The target is a putative prophage ribonuclease (polynucleotidyl transferase) from Sodalis.

Target sequence: MMNHLMIDIETLGVRASAPLAAIGAVFFEPSTGQLGKAFYARVDPRSDEAAGARAEVDTALWWLRQDTEARAELIIEPRSSARDALNAFLNYINASQIPAGRKHLNIWCKGGNFDVGILDAAFERHGLPIPWHYWRVRDMRTLQCLAQATGYCSPARQILKHHTGEDAYYQAQVVAEIWQRHSDAFIEHC

Starting nanobody, numbered sequentially along the chain: QVQLQESGGGLVQAGGSLRLSCAASGRTDIISSIAWFRQTPGKEREFVAAIWLKQGYTLYADSVKGRLTISRGNAKNTVSLQMNVLKPDDTAVYYCAADIEDPDDDEDYWGQGTQVTVSS

Structure prediction before any mutation:
Amino acid sequence: MMNHLMIDIETLGVRASAPLAAIGAVFFEPSTGQLGKAFYARVDPRSDEAAGARAEVDTALWWLRQDTEARAELIIEPRSSARDALNAFLNYINASQIPAGRKHLNIWCKGGNFDVGILDAAFERHGLPIPWHYWRVRDMRTLQCLAQATGYCSPARQILKHHTGEDAYYQAQVVAEIWQRHSDAFIEHC
Amino acid sequence: QVQLQESGGGLVQAGGSLRLSCAASGRTDIISSIAWFRQTPGKEREFVAAIWLKQGYTLYADSVKGRLTISRGNAKNTVSLQMNVLKPDDTAVYYCAADIEDPDDDEDYWGQGTQVTVSS
């Protein structure tokens, strides 16, 4: 049963109050590298601001410095309201989980206090339950730091790609490679 | 830490109705949500419906949407599953499960199950 979920989001800020612009996610099995069901939603950040989110000028300027294709992803229609996107994300997570709900769900993200902090606040301002336990959140940067200290090198990232769902796929692959690297090394020396 | 008891199962004719109940006891203060699952022999348990007790938010599997309703029960620490327009395909053992807010507890909390049989 796949109970590891990689999440990647796009936002108009870095603080918990940042409006959502996109949600991407994919279930995966780190011991095999197998990918499961994926989720992607474009979010209307104005709908999130109507619920109390606040855009940040520094992040807006950062987006203006991105190439044309990256900037276009913020305005491509159609977009879901934040509440509808979060509902769909809840449905996606619960349809794919093992029995007894979120107890066994492992959430992976690249910057746990960033991605999860923003998502927690978004669920709260929309009156929706948070679909994970805070103690089951995993930060892939921490894992990468440890692996790099032992010689791991990530695969080259495709910097010209503009698919937030593909970012979640790449990040899941990296976690799975690091996971298997430890498993292989231990088995050979025992 | 938590015990769950299902009741209300039985034999019913197709098109009929049945109301299941899930009663929680023990450390009920740490329960965040109650969900119903069902299982037919030789298959994995299938999600049916869930309710988050604090928010009142409900979630349904597509296969049961519009026919089944999950709600808080009349008694404290109970959750009901109202099942309408029952089909033979709804025949299964129905389990309730609890999700809890305790980082030190990895136990799964399930009831013993209640049989629902829908005849033609």

All structures, and all verdicts on whether an edit helps, hurts or spares binding, are computed rather than measured.

The first variant, I34→V/I100→V, is predicted to leave binding about unchanged. Position 34 in CDR1 makes no steady contact with either side chain. In CDR3, I100 forms a backbone hydrogen bond to target H133, whereas valine only grazes H133 and K103, so that bond seems dispensable. The starting design remains the current lead.

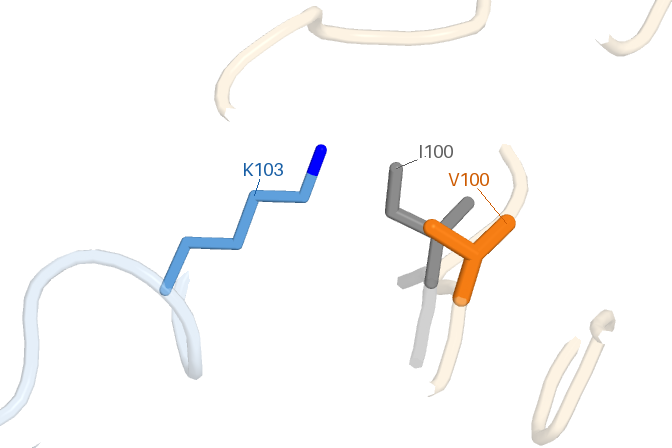
I100→V beside target K103, with the old side chain gray, the new one orange and the target blue. Only one of the repeated predictions is pictured each time, with dashes for its possible hydrogen bonds; some don't hold up in repeat predictions, and the text doesn't count them.

L59→F/I100→T is predicted to improve binding and becomes the current lead. In CDR2, leucine packs against the target's helical N91 and N94; the broader phenylalanine ring also reaches A95. Threonine adds a hydroxyl and trades the bond to target H133 for a hydrogen bond to target K103. Either edit could be responsible.

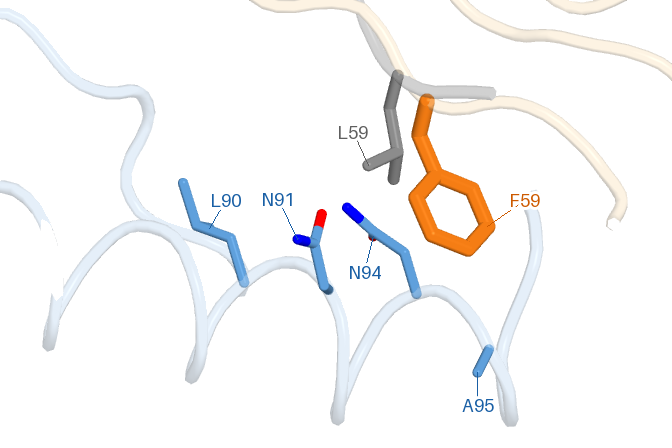
L59→F with target L90, N91, N94 and A95.

With Y57→R/E107→D, the nanobody is predicted to bind far more weakly. Y57 in CDR2 packs against target L90 and P129 and hydrogen-bonds to N91 and N94. Arginine bonds to N87 and N91 but loses L90, suggesting that polar contacts cannot replace the ring. The shorter D107 keeps its backbone bond to target K103, although binder E101 loses its bond to target H133.

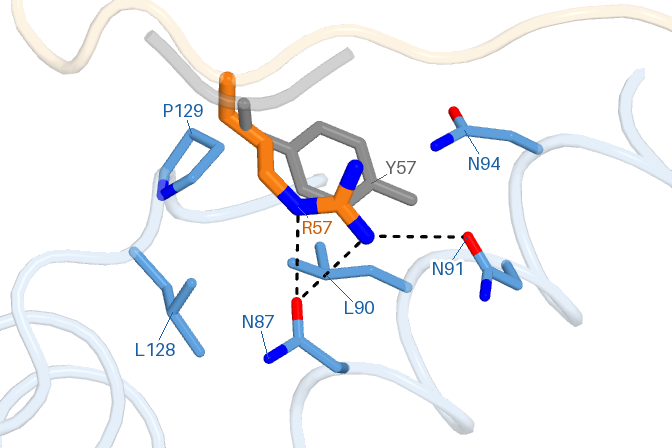
Y57→R with target N87, L90, N91, N94, L128 and P129.

P103→L/D108→G is predicted to impair binding. The CDR3 proline rests on target W135, and leucine reaches Y134 as well, while glycine gives up D108's slight contacts. Binder E101 and E107 both lose hydrogen bonds. Removing proline and adding glycine may loosen the loop, outweighing the extra packing.

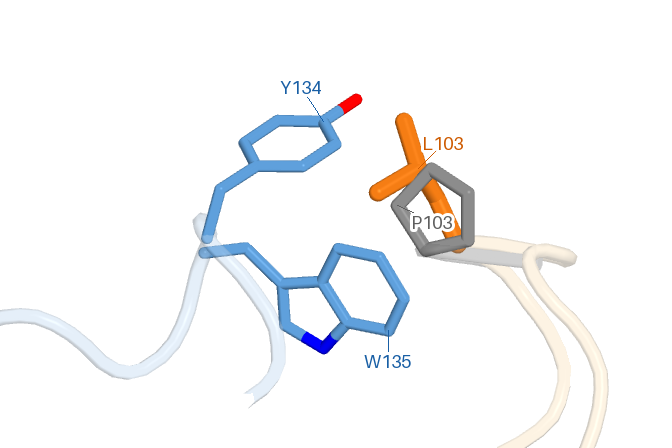
P103→L with target Y134 and W135.

Much weaker binding is predicted for F59→Q/T100→D. Glutamine hydrogen-bonds to target N91 but abandons the ring's packing on N94 and A95, while aspartate forms a salt bridge with target K103. The nanobody shifts, and its Q55 leaves target L128 and P129. The new polar contacts apparently cannot make up for the lost packing.

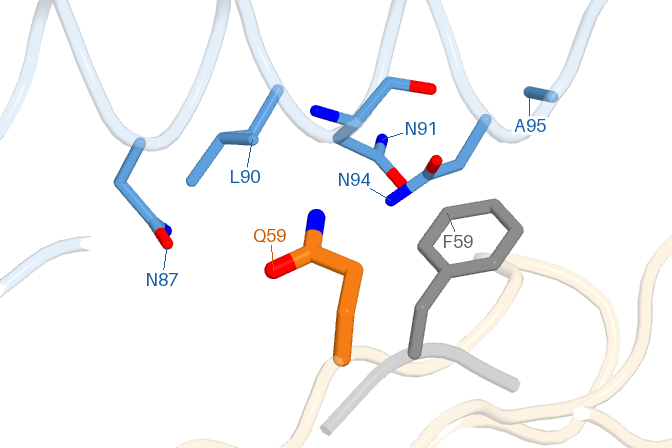
F59→Q with target N87, L90, N91, N94 and A95.

L53→W/F59→L is predicted to bind more weakly than the current lead. Neither side chain at CDR2 position 53 steadily touches the target. Leucine at 59 retains only target N94, making reduced coverage of the helix a plausible cause, though tryptophan could also disturb the loop.

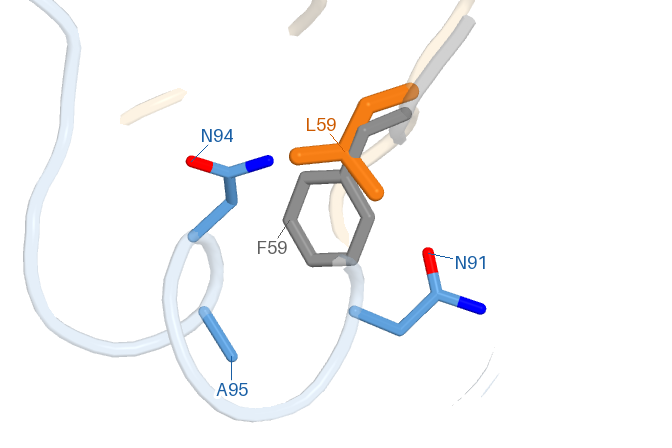
F59→L with target N91, N94 and A95.

Combining F59→L/T100→D is predicted to impair binding severely. Leucine packs on target L90, N91 and N94 but misses A95. Aspartate again pairs with target K103, and again binder Q55 loses its packing and Y57 its bond to target N91. The repetition suggests that D100 gains its salt bridge at the expense of CDR2's fit.

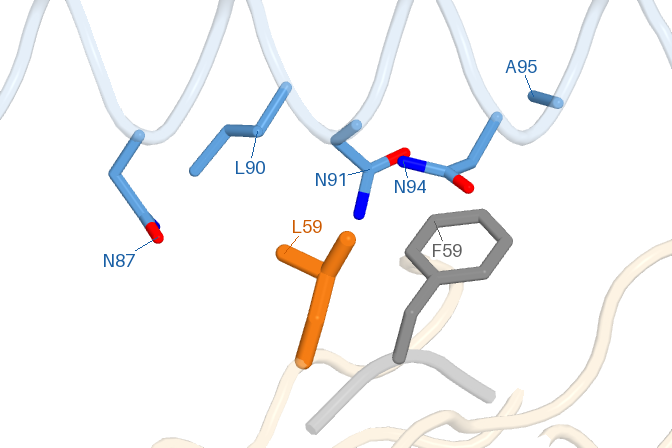
F59→L with target N87, L90, N91, N94 and A95.

I34→M/D105→K is predicted to bind more tightly, giving a new current lead. Methionine, like isoleucine, has no steady target contact. Lysine in CDR3 gives up aspartate's backbone bond to target K103, but that target residue gains a salt bridge with binder D99 and a backbone bond with T100. The benefit may therefore come indirectly, from how the loop settles.

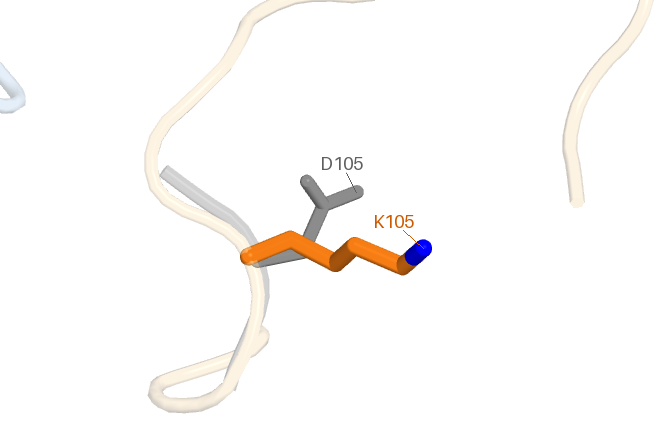
D105→K, with no target residue near enough to draw.

For D106→G/D108→S, the prediction is weaker binding. These CDR3 aspartates only brush the target around K103, and their replacements make no steady contact. Yet binder D99 and T100 both lose their bonds to K103, so peripheral residues may help position the ones that bind.

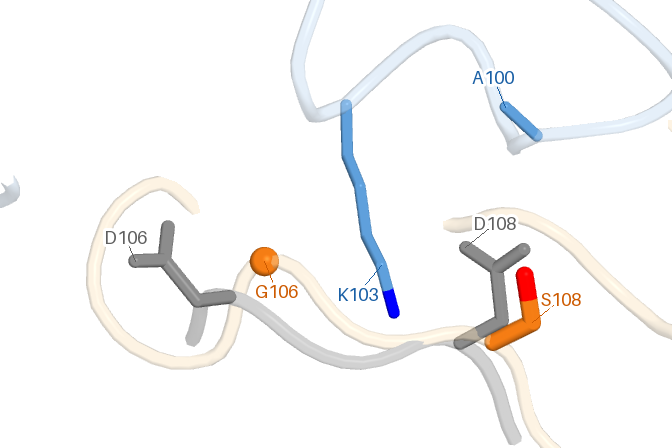
D106→G/D108→S with target A100 and K103.

W52→R/D102→T is predicted to impair binding drastically. W52 in CDR2 packs on target P129, a nonpolar surface that probably suits an indole better than a charged side chain. D102 in CDR3 lightly touches target K103 and W135. The variant cannot be placed reliably on the target, so its contacts are unknown.

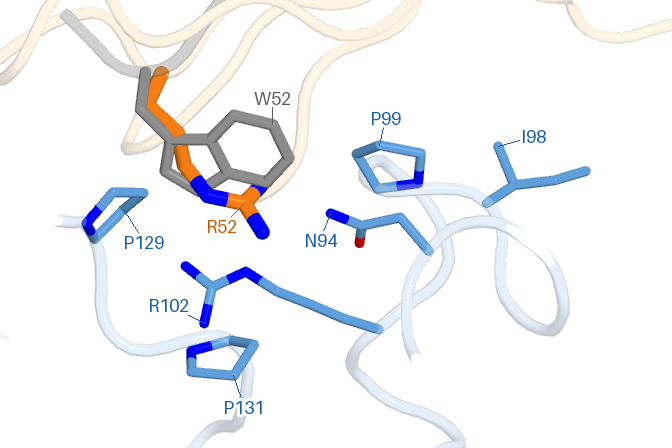
W52→R with target N94, I98, P99, R102, P129 and P131.

Next, G56→N/D106→R is predicted to improve binding and takes over as the current lead. Position 56 in CDR2 stays without steady contact, and arginine, like aspartate, only skims target K103 and H104. Elsewhere, binder Y57 gains packing on target L128 while losing its bond to N94, and binder E107 bonds to target H104. The edited residues' own contacts do not explain the gain.

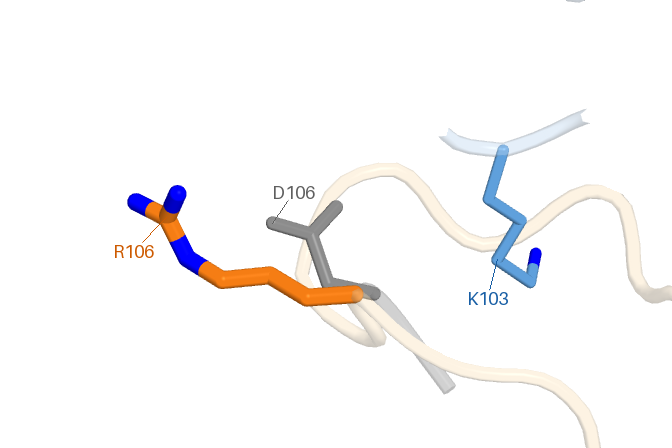
D106→R beside target K103.

F59→L/K105→E is predicted to bind more weakly. Phenylalanine by now spans target N91, N94, A95 and I98, of which leucine keeps only N94. Position 105 hardly meets target K103 with either charge, so lost packing is the more visible explanation, though the charge reversal may contribute.

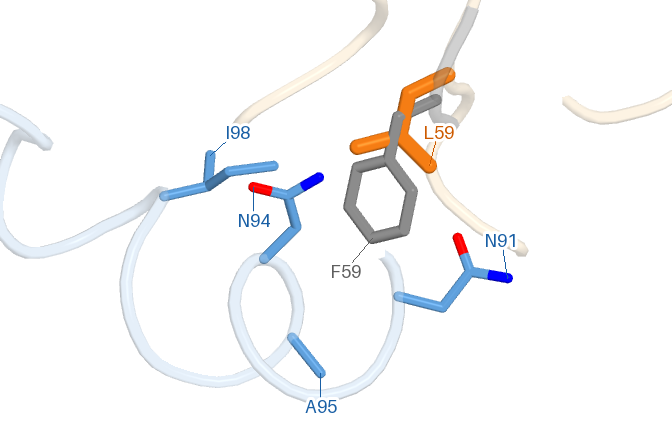
F59→L with target N91, N94, A95 and I98.

Far weaker binding is predicted with Y57→S/D102→N, and no trustworthy binding mode emerges. Tyrosine links target L90, L128 and P129 while hydrogen-bonding to N91, a span serine is too small to cover. However, D102 has also been replaced again, this time by its neutral amide, so the causes cannot be separated.

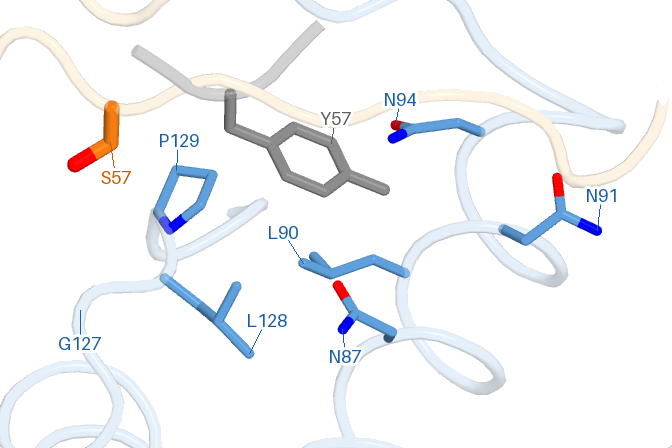
Y57→S with target N87, L90, N91, N94, G127, L128 and P129.

F59→L/T100→S is predicted to impair binding. Serine preserves threonine's hydrogen bonds to target K103. Leucine keeps target N94 and I98 but loses N91 and A95, and binder Y57 also loses its bond to N91. This points again toward the ring at 59.

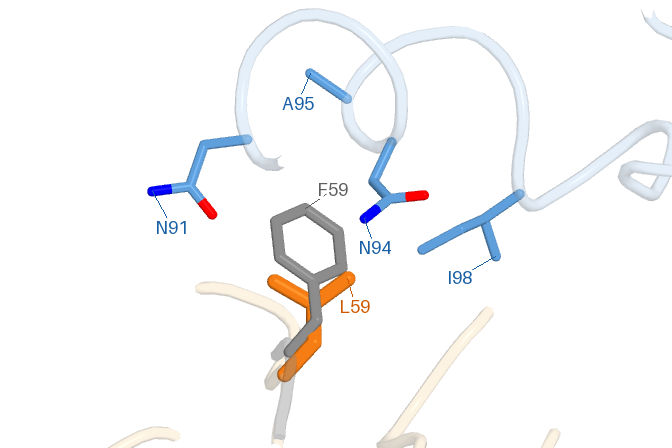
F59→L with target N91, N94, A95 and I98.

S32→W/D102→F is predicted to bind much more weakly, with no dependable placement on the target. S32 in CDR1 hydrogen-bonds to target R102, where tryptophan may be too bulky. But every variant replacing binder D102 has lost its defined placement, so this aspartate may matter more than its faint contacts imply, perhaps by shaping CDR3.

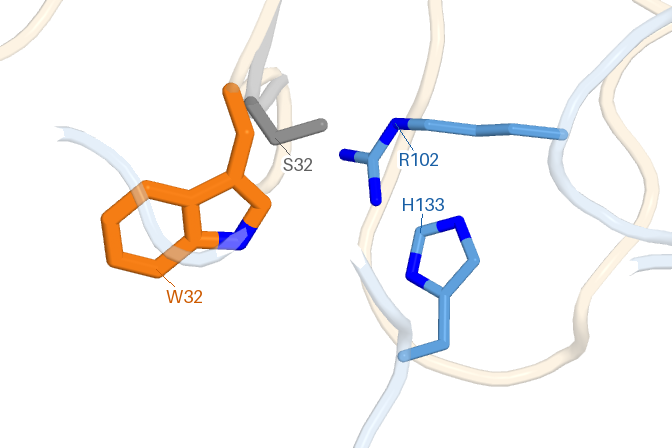
S32→W with target R102 and H133, the variant overlaid on the earlier design's pose.

The best design overall carries I34→M/G56→N/L59→F/I100→T/D105→K/D106→R. It has a confidently modelled interface and is predicted to bind far more tightly than the starting nanobody.

Final sequence: QVQLQESGGGLVQAGGSLRLSCAASGRTDIISSMAWFRQTPGKEREFVAAIWLKQNYTFYADSVKGRLTISRGNAKNTVSLQMNVLKPDDTAVYYCAADTEDPDKREDYWGQGTQVTVSS

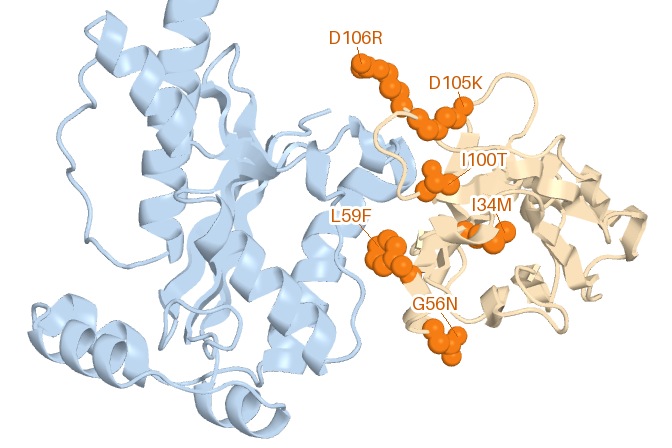
The final complex, with the target pale blue, the binder pale orange and side chains that differ from the start as orange spheres.

The predictions favor an aromatic CDR2 against the target's helix and neighboring loop: W52 on N94, I98 and P129, Y57 between L90 and L128/P129, and F59 along N91 to I98. Binder Q55 adds packing on that loop, while framework F37 and F47 cover target P99.

The target's basic patch takes polar partners. Binder S32 bonds to R102, D99 pairs with R102 and K103, and a neutral hydroxyl at 100 bonds to K103. Binder E101 and E107 engage target H133 and H104, and binder P103 rests on target W135. Positive side chains are accommodated at the peripheral binder positions 105 and 106.

Because edits came in pairs, individual effects remain inferences. Still, the predictions argue against shrinking or charging the CDR2 aromatics, placing aspartate at 100, enlarging S32, replacing D102 or D108, or introducing glycine into CDR3.